The problem this site poses is one of mixed chemistry. A short run of leucines offers a greasy surface, but acidic, basic and polar side chains crowd its edges, and a second patch nearby combines aromatic and nonpolar groups with exposed backbone. A binder has to bury the grease without leaving charges badly paired. The target is a response regulatory domain-containing protein from a bacterium; such domains commonly act as switches in bacterial signalling. The binder is an antibody Fv, a heavy and a light variable domain. Every structure and every outcome below is computed by a prediction model, and none has been measured in a binding experiment.

Target sequence: MKINEDVLLSIPNLLLGEHIKVSLNATGYEVEHVEPKDVPERISEKKWDFVIVDLGAQNPKSIDKFPDLPQSIKTIGLVTHRDARIIPVWKKKGFNCVFRADFFNDPGKFLFPEDG

Starting design: VH: DVQLQESGPSLVKPSQTLSLTCSVTGDSISNDAWSWIRKFPGNRLEYMGYVYNINFRFYNPSLKSRISITRDTSKNQYYLDLNSVTTEDTATYYCANGNFEYWGQGTLVTVSA VL: DIVLTQSPATLSVTPGNSVSLSCRASQSVRNELHWYQQKSHESPRLLIKFANRLESGIPSRFSGSGSGTDFTLSINSVETEDFGMYFCQQLYGLNPTFGGGTKLEIK

Modelled complex:
Amino acid sequence: MKINEDVLLSIPNLLLGEHIKVSLNATGYEVEHVEPKDVPERISEKKWDFVIVDLGAQNPKSIDKFPDLPQSIKTIGLVTHRDARIIPVWKKKGFNCVFRADFFNDPGKFLFPEDG
Amino acid sequence: DVQLQESGPSLVKPSQTLSLTCSVTGDSISNDAWSWIRKFPGNRLEYMGYVYNINFRFYNPSLKSRISITRDTSKNQYYLDLNSVTTEDTATYYCANGNFEYWGQGTLVTVSA
Amino acid sequence: DIVLTQSPATLSVTPGNSVSLSCRASQSVRNELHWYQQKSHESPRLLIKFANRLESGIPSRFSGSGSGTDFTLSINSVETEDFGMYFCQQLYGLNPTFGGGTKLEIK
Repeated sequence: MKINEDVLLSIPNLLLGEHIKVSLNATGYEVEHVEPKDVPERISEKKWDFVIVDLGAQNPKSIDKFPDLPQSIKTIGLVTHRDARIIPVWKKKGFNCVFRADFFNDPGKFLFPEDG
Repeated sequence: DVQLQESGPSLVKPSQTLSLTCSVTGDSISNDAWSWIRKFPGNRLEYMGYVYNINFRFYNPSLKSRISITRDTSKNQYYLDLNSVTTEDTATYYCANGNFEYWGQGTLVTVSA
Repeated sequence: DIVLTQSPATLSVTPGNSVSLSCRASQSVRNELHWYQQKSHESPRLLIKFANRLESGIPSRFSGSGSGTDFTLSINSVETEDFGMYFCQQLYGLNPTFGGGTKLEIK
């Protein structure tokens, strides 16, 4: 039985970030909030069961500082239409890119997808 | 740059509804959560609530069913309605974004007969 | 509700000296404590997030420490523009509350 499941959360919006954290805590996850500038280092320091990063808050120049991540639907990068030109670069780094509006409309769809 | 501006009446009578508007420029309100905070005489701050969309909103339990926060994305505005006000609702009302980085200048609302 | 108690209520200081402002929470808020400055006739200004993370554009003479229930805002070598109100805020569990404030004034 898996008792502890760790989440890296980097959503600088304090209210929306806390909302996601509370929802994850209620389902048994331990959530660590990480500032955008610290994500490239922290994402490598631990094996995370989920990663949820607002990629729109990342400095585009920091992309090269990110490690190449294993492809996973649990490595979620939130993007907006402003980010359209760099979405393929984030996908190549291993992020499952999800539009921010879609994610916050129904976070459970992305965090706890049904198997069918 | 994001800028917020509160507007509405400065004087409201007891038992009426206090209605305020926050006008946002520099970003679409659909991209953030938007809060109302108030400061009472004597410098006490109270967080009132926020709205993002129908699934992501919060109202301070101390305000119970008196408060409603809504938005109009076509006008890039969001609103505070506080029902059944009393003199204890006299305060300076602020709007702010979800990171609390951007605040309006505040608007003083006095509740008096 | 989580009560934040700030002390002292008023702190008088000569510019150039250093000060510490206390915020105590009625229960653990882990590191979810944030500090704001509010000068006369201005809106609150975020100084520090998550107890010790200095916001961009805030002078390095400001720092924060603590976790759980006991938090401190420190100002090293107070400048004349630092006088005003200081508030702590917790955001643990989606019911934010503010402390009562500390007024920093010239001695």

Binder residues carry the prefix H: or L: and are numbered sequentially along each chain; residues without a prefix belong to the target. In the starting model, H:Ala33, H:Tyr50, H:Tyr52, H:Phe56 and H:Phe100 cover Leu15, Leu16 and Phe104, while L:His34, L:Phe50 and L:Leu91 cover Leu14. Around them, L:Arg53 pairs with Glu35 and H:Asp32 hydrogen-bonds to Asn13.

The first step makes two mutations: arginine in place of H:Asn55, in CDR-H2, and threonine in place of L:Leu91, in CDR-L3. H:Asn55 only grazes Asn105, whereas L:Leu91 rests against Leu14. The pair is expected to be a stronger binder, and both mutations are kept. H:Arg55 now hydrogen-bonds to the backbone of Asn105 and lies against Pro107, while L:Thr91 makes only light contact. The arginine's longer reach may explain the gain, though the two changes are not separated.

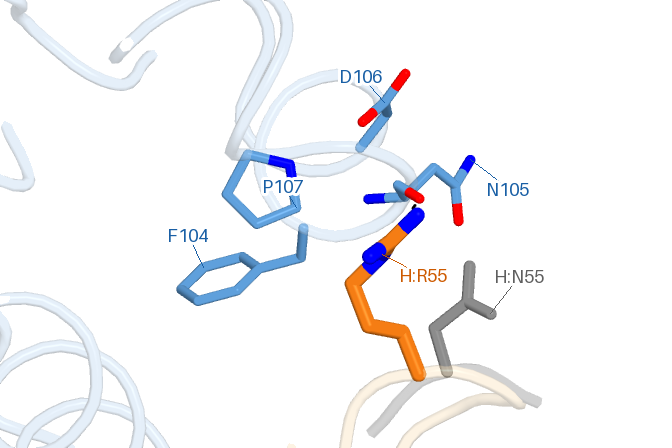
Arginine in place of H:Asn55, with target residues Phe104, Asn105, Asp106 and Pro107; the old side chain is gray, the new one orange and the target blue. Only one of the repeated predictions is pictured each time, with dashes for its possible hydrogen bonds; the discussion ignores those that don't recur across predictions.

The second step puts glutamine in place of L:Glu32, in CDR-L1. The glutamate forms a salt bridge with Lys21 but also sits near Glu18, another negative charge. Predicted affinity rises, and the mutation joins the best design so far. L:Gln32 hydrogen-bonds to Glu18, so a plausible reason is that a neutral amide removes the repulsion between two acids.

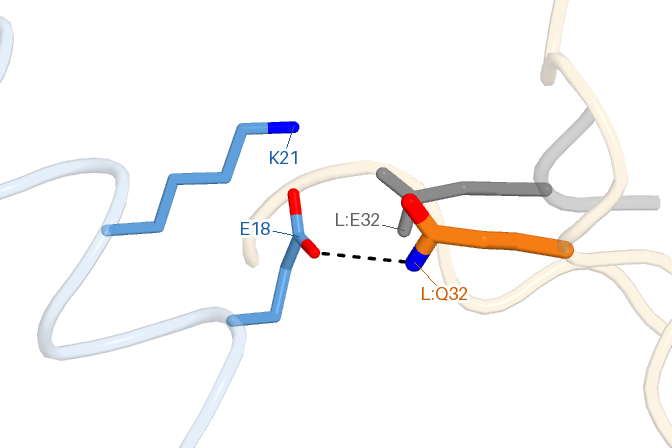
Glutamine in place of L:Glu32, beside target residues Glu18 and Lys21.

Next comes tryptophan in place of H:Arg57, at the edge of CDR-H2, where the arginine only brushes His19. Predicted affinity stays about level, and the best design so far is unchanged. The tryptophan also does no more than brush His19, which suggests that this position lies at the margin of the interface.

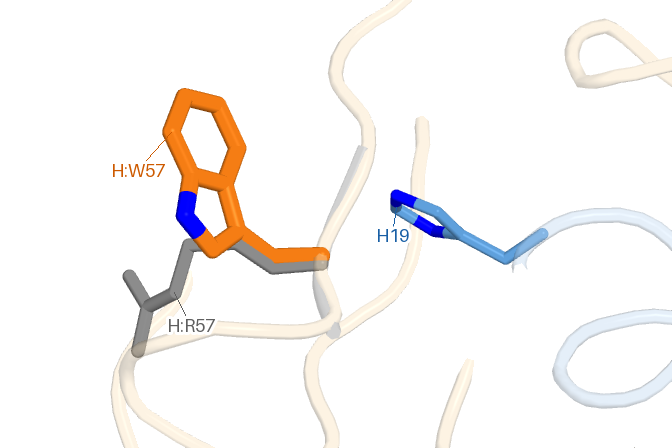
Tryptophan in place of H:Arg57, near target residue His19.

The fourth step changes two neighbours in CDR-H3: tyrosine in place of H:Asn99 and serine in place of H:Phe100. The asparagine's side chain hydrogen-bonds to the backbone of Leu14, and the phenylalanine covers Leu15. The double mutant is expected to be a far weaker binder and is set aside. The model gives no reliable placement for either new residue. Serine lacks the nonpolar ring that met Leu15, which may contribute, but the pair cannot be untangled.

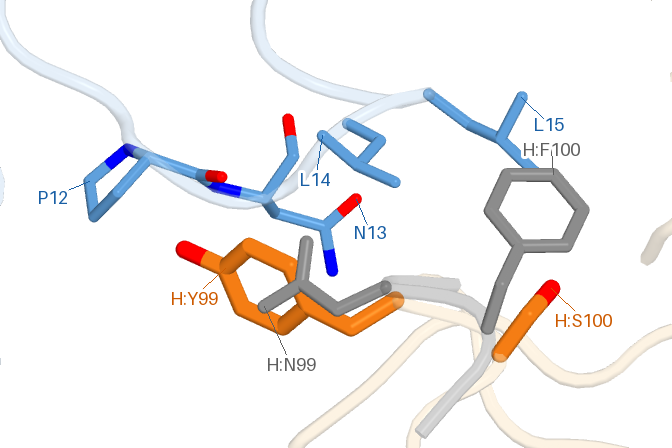
Tyrosine in place of H:Asn99 and serine in place of H:Phe100, with target residues Pro12, Asn13, Leu14 and Leu15.

The fifth step returns to H:Arg57, still just grazing His19, and tries histidine in its place. The modelled interface is essentially unchanged in quality, so the mutation is not carried forward. The histidine makes the same slight contact, again consistent with a marginal position.

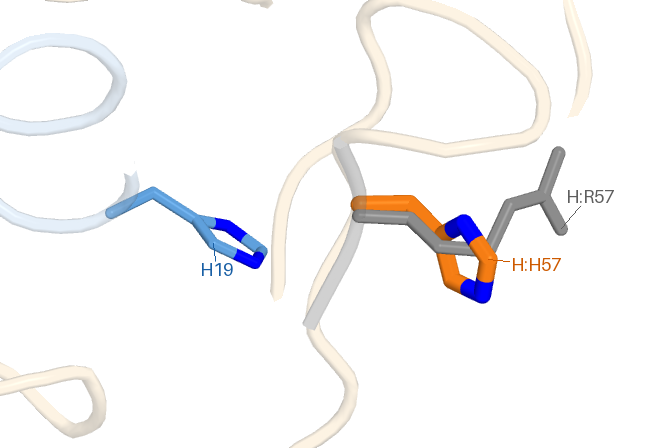
Histidine in place of H:Arg57, near target residue His19.

The sixth step places glutamine at H:Asn53, in CDR-H2, whose side chain hydrogen-bonds to the backbone of Phe104. Predicted affinity falls sharply, and the asparagine stays. The glutamine instead lies against Ala101 and Asn105, and contacts elsewhere disappear, including H:Ala33 with Leu15 and the bond from the backbone of L:Gly93 to Glu18. The amide is the same but the side chain is longer, so length is the likely culprit.

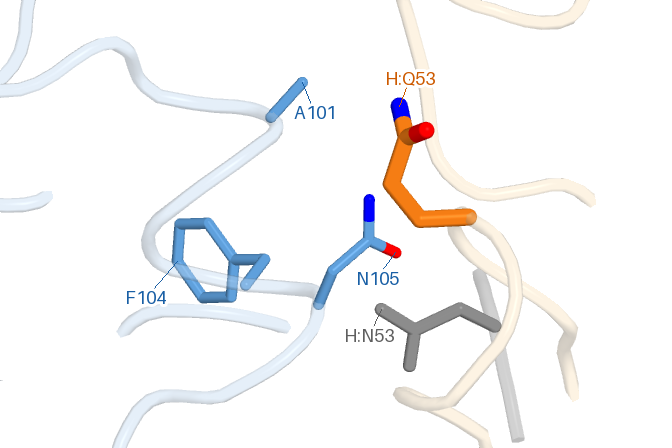
Glutamine in place of H:Asn53, with target residues Ala101, Phe104 and Asn105.

Step seven puts tyrosine in place of H:Gly98, a CDR-H3 residue that lightly touches Asn13, Leu14 and Leu15. The modelled interface deteriorates badly, and the mutation is dropped. The tyrosine rests on Asn13, and H:Asp32 gains a salt bridge with Arg100, but L:His34 loses its contact with Leu14. A large side chain probably does not fit where glycine sits so close to the target.

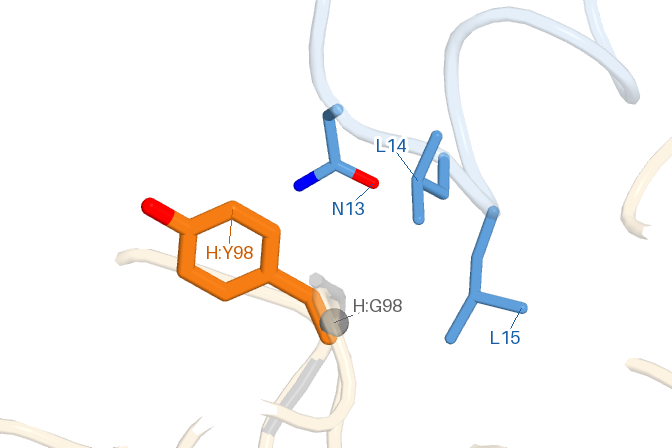
Tyrosine in place of H:Gly98, with target residues Asn13, Leu14 and Leu15.

Step eight combines glycine in place of H:Arg55 with tyrosine in place of H:Asn99. In the best design so far, the arginine forms a salt bridge with Asp106 and lies against Pro107, and the asparagine bonds to the backbone of Leu14. The double mutant is expected to be a much weaker binder and goes no further. Neither new residue is placed with confidence. Glycine has no side chain to pair with Asp106, one possible reason, though either mutation could be responsible.

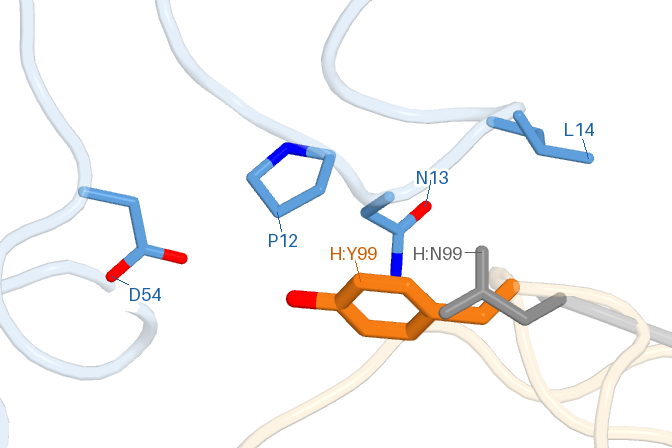
Tyrosine in place of H:Asn99, with target residues Pro12, Asn13, Leu14 and Asp54.

The ninth step tests aspartate in place of H:Phe56, the CDR-H2 ring that covers Leu16, His19, Ile20, Phe104 and Pro107. Predicted affinity drops steeply, and the phenylalanine is retained. The model finds no dependable position for the aspartate. A small, charged group is a poor substitute for an aromatic ring among mostly nonpolar neighbours, which likely accounts for the loss.

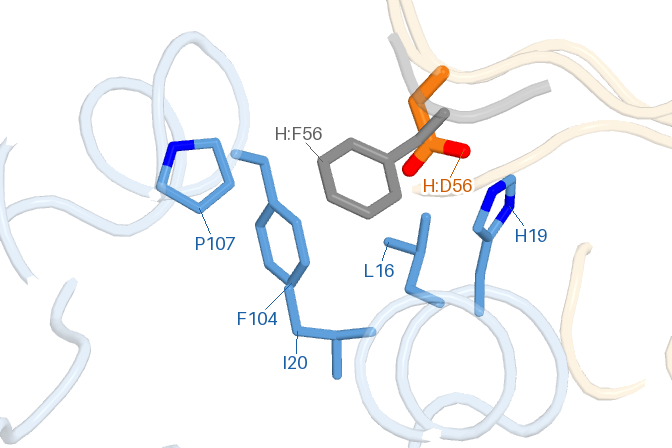
Aspartate in place of H:Phe56, laid onto the earlier design's pose, with target residues Leu16, His19, Ile20, Phe104 and Pro107.

In step ten, tyrosine takes the place of L:Leu94, in CDR-L3, which nestles against His19 and Val22. This variant is expected to be a far weaker binder, so the leucine remains. L:Tyr94 keeps its contact with His19 and adds a backbone hydrogen bond to it, but loses Val22. Across the interface, H:Arg55 loses its salt bridge with Asp106 and H:Phe56 its contact with His19. The bulkier ring may force the binder to shift.

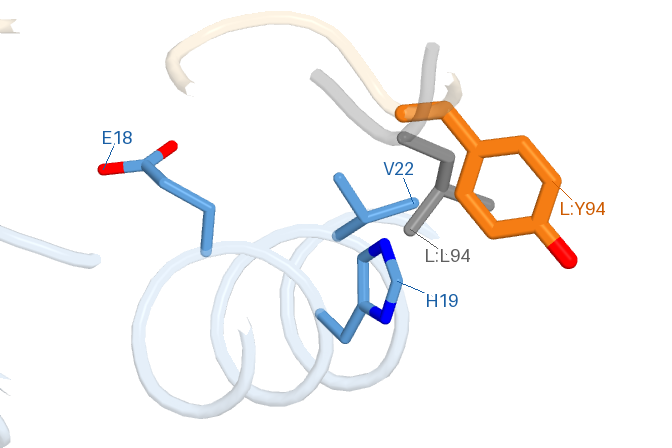
Tyrosine in place of L:Leu94, with target residues Glu18, His19 and Val22.

Step eleven pairs asparagine in place of H:Asp32 with glycine in place of H:Asn99. The aspartate hydrogen-bonds to Asn13, the asparagine to the backbone of Leu14. Predicted affinity falls a long way, and neither mutation is kept. Both new residues lack a trustworthy placement. Glycine cannot supply the side-chain bond to Leu14, a likely factor, but the share owed to H:Asp32 stays unknown.

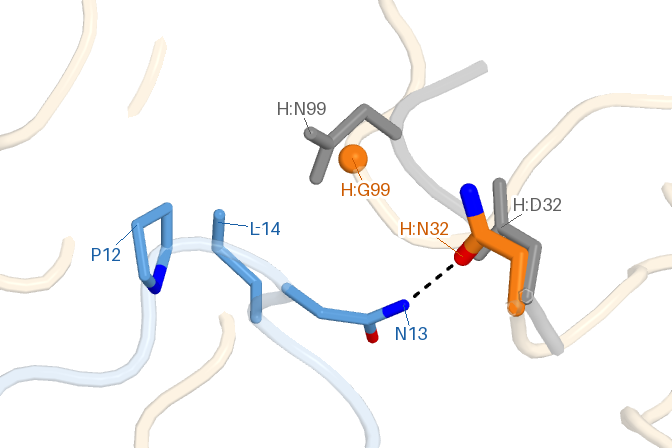
Glycine in place of H:Asn99 and asparagine in place of H:Asp32, with target residues Pro12, Asn13 and Leu14.

Step twelve makes two mutations in CDR-H2: alanine in place of H:Tyr50 and tyrosine in place of H:Arg55. H:Tyr50 covers Leu15 and Leu16 and hydrogen-bonds to His19; H:Arg55 pairs with Asp106 and touches Pro107. The modelled interface deteriorates severely, and the best design so far stands. No confident position emerges for either replacement. Alanine removes both the ring and the hydroxyl at 50, and tyrosine removes the positive charge at 55; the two losses cannot be weighed separately.

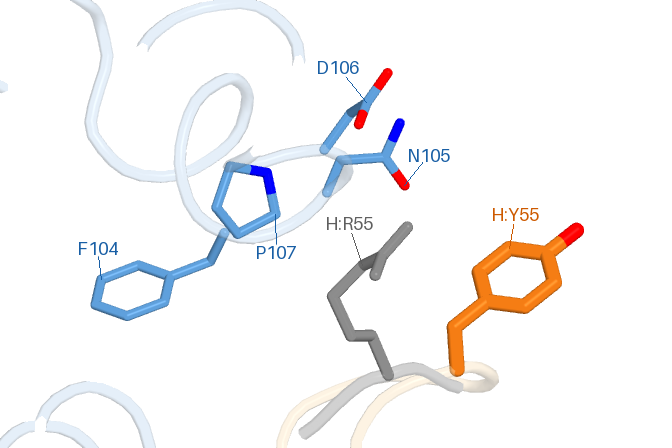
Tyrosine in place of H:Arg55, laid onto the earlier design's pose, with target residues Phe104, Asn105, Asp106 and Pro107.

Step thirteen moves to the light chain, with leucine in place of L:Arg30 and valine in place of L:Arg53. L:Arg30 sits near the like charge of Lys21. L:Arg53 forms a salt bridge with Glu35, although Lys37 is also close. The pair is expected to be a weaker binder, a plain loss rather than a collapse, and is not adopted. L:Leu30 barely meets Lys21, and L:Val53 has no lasting contact. Losing the charge pair with Glu35 is the probable cost.

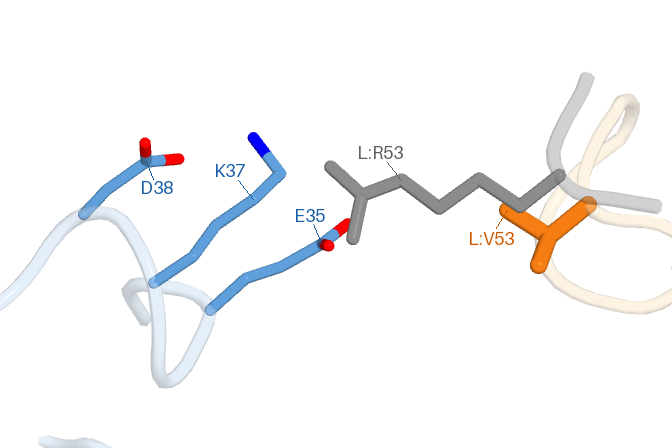
Valine in place of L:Arg53, with target residues Glu35, Lys37 and Asp38.

Step fourteen brings lysine in place of H:Ile54, which has no steady contact with the target, and isoleucine in place of L:Pro96, which just reaches Leu15. Predicted affinity rises, and both mutations are carried forward. Yet H:Lys54 still touches nothing steadily, L:Ile96 makes the same faint contact, and H:Tyr50 even loses Leu16. The contacts do not explain this improvement.

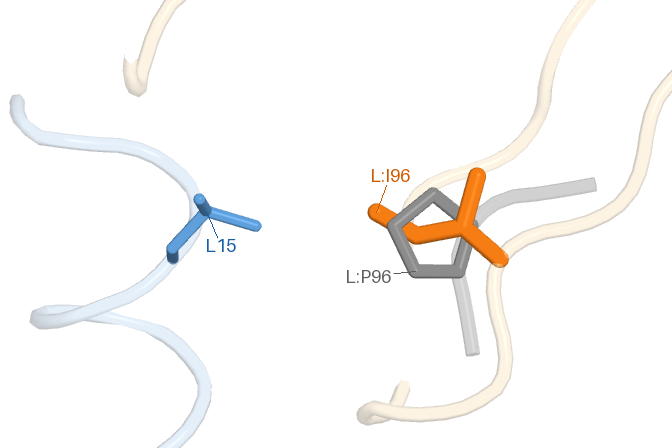
Isoleucine in place of L:Pro96, near target residue Leu15.

Step fifteen puts tryptophan in place of H:Tyr52 and serine in place of H:Arg55. The tyrosine covers Leu16 and Phe104; the arginine bonds to the backbone of Asn105, pairs with Asp106 and touches Pro107. Predicted affinity falls heavily, and both mutations are rejected. H:Trp52 keeps its old contacts and adds Arg100, while H:Ser55 keeps only a hydrogen bond to Asn105. The bonds from H:Tyr50 to His19 and from H:Asn53 to Phe104 also vanish. The short, uncharged serine cannot replace the salt bridge, though the larger ring at 52 may also matter.

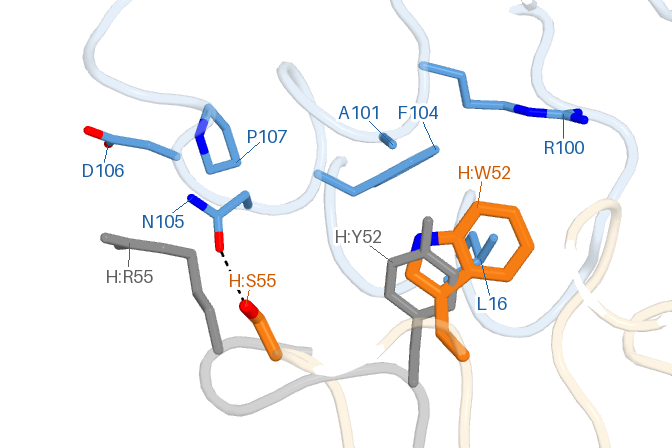
Tryptophan in place of H:Tyr52 and serine in place of H:Arg55, with target residues Leu16, Arg100, Ala101, Phe104, Asn105, Asp106 and Pro107.

Step sixteen sets leucine in place of H:Phe56 and isoleucine in place of L:Gly93. The phenylalanine spans Leu16, His19, Ile20, Phe104 and Pro107, and the glycine's backbone bonds to Glu18. The double mutant is expected to be a far weaker binder and is discarded. H:Leu56 reaches only His19 and Phe104, and L:Ile93 merely skims Glu18. The smaller, non-aromatic leucine probably covers too little, but the lost bond at 93 is an equally open explanation.

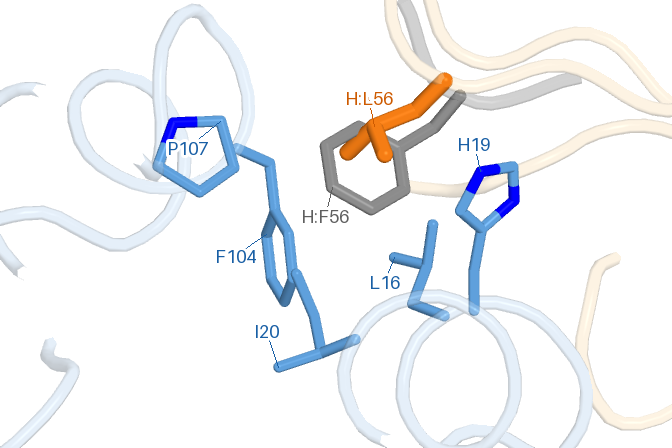
Leucine in place of H:Phe56, with target residues Leu16, His19, Ile20, Phe104 and Pro107.

Step seventeen joins phenylalanine in place of H:Tyr50 to tyrosine in place of H:Asn99. The first residue covers Leu15 and hydrogen-bonds to His19; the second bonds to the backbone of Leu14. The modelled interface again deteriorates greatly, and neither mutation is retained. H:Phe50 still covers Leu15 but, without a hydroxyl, loses the bond to His19. H:Tyr99 moves onto Pro12 and Asn13. New backbone bonds from H:Gly98 to Leu14 and Leu15 do not offset the damage, which the loss of these two polar contacts may explain.

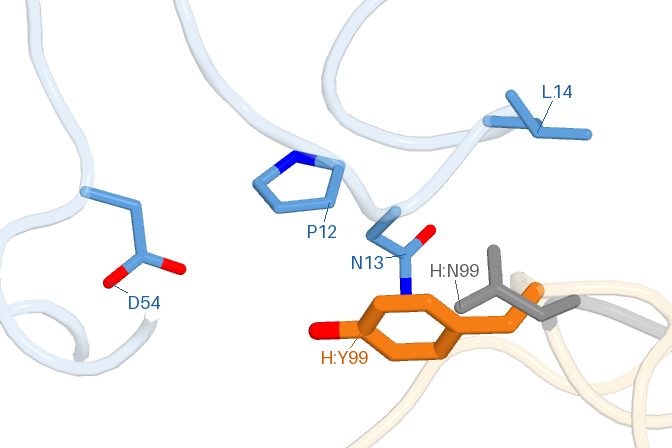
Tyrosine in place of H:Asn99, with target residues Pro12, Asn13, Leu14 and Asp54.

Step eighteen tries phenylalanine in place of L:Leu94, which lies on His19, and glutamate in place of L:Ile96, which lightly touches Leu15. Predicted affinity falls drastically, and both mutations are refused. Neither new side chain settles into a reliable position. A charged glutamate suits the neighbourhood of Leu15 poorly, and the larger ring at 94 may also hurt; the pair leaves both possibilities open.

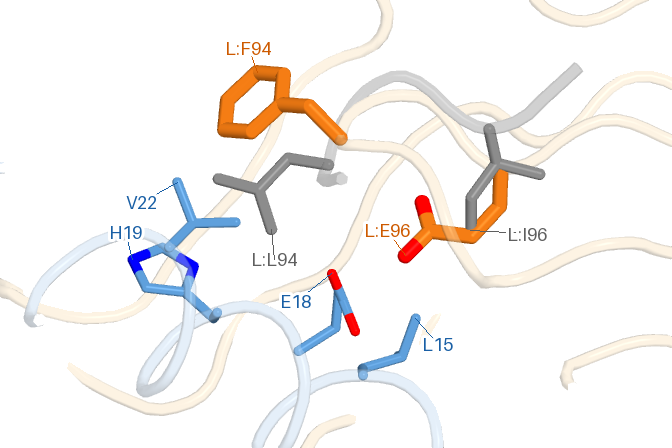
Phenylalanine in place of L:Leu94 and glutamate in place of L:Ile96, with target residues Leu15, Glu18, His19 and Val22.

The best design overall is therefore the one from step fourteen. It carries H:Lys54, H:Arg55, L:Gln32, L:Thr91 and L:Ile96, and is predicted to be a far stronger binder than the starting design.

Final design: VH: DVQLQESGPSLVKPSQTLSLTCSVTGDSISNDAWSWIRKFPGNRLEYMGYVYNKRFRFYNPSLKSRISITRDTSKNQYYLDLNSVTTEDTATYYCANGNFEYWGQGTLVTVSA VL: DIVLTQSPATLSVTPGNSVSLSCRASQSVRNQLHWYQQKSHESPRLLIKFANRLESGIPSRFSGSGSGTDFTLSINSVETEDFGMYFCQQTYGLNITFGGGTKLEIK

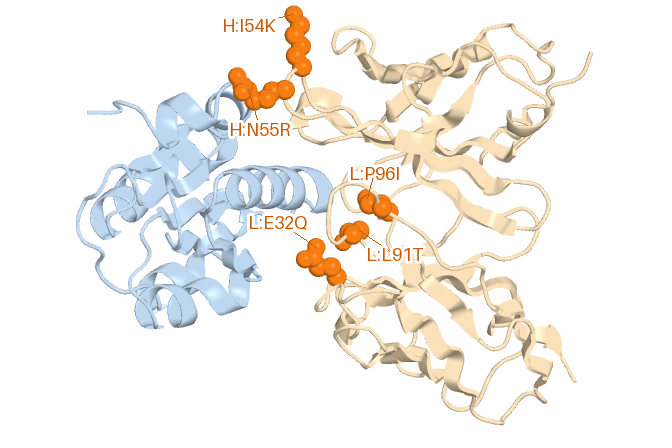
The whole final complex, with the target in pale blue, the binder in pale orange and the side chains that differ from the start as orange spheres.

What, then, does this target want from a binder? The predictions favor a nonpolar, largely aromatic core over Leu14, Leu15, Leu16 and Phe104, supplied by H:Tyr50, H:Tyr52, H:Phe56 and H:Phe100 with help from L:His34 and L:Phe50. At H:56 the case for a large aromatic ring is strongest: aspartate alone is very costly, and leucine fails in company. H:Tyr50 seems to need both its ring and its hydroxyl, though its replacements were never tested alone.

Around that core, the predictions favor side chains of a specific length and charge. H:Asn53 suits the backbone of Phe104, and even one extra carbon is harmful. H:Asn99 appears to matter for its bond to Leu14, since tyrosine and glycine both accompany large losses, always beside another mutation. A positive charge at H:55 fits Asp106, and one at L:53 fits Glu35, with the same caution about paired changes. Near Glu18, a neutral L:Gln32 is preferred to an acid.

The things to avoid are bulk at H:Gly98, a tyrosine at L:Leu94, and acidic groups facing the nonpolar surface. H:57 tolerates very different side chains, so it offers freedom but little predicted gain. The benefit of H:Lys54 with L:Ile96 remains unexplained, a reminder that a contact list does not capture everything the model responds to.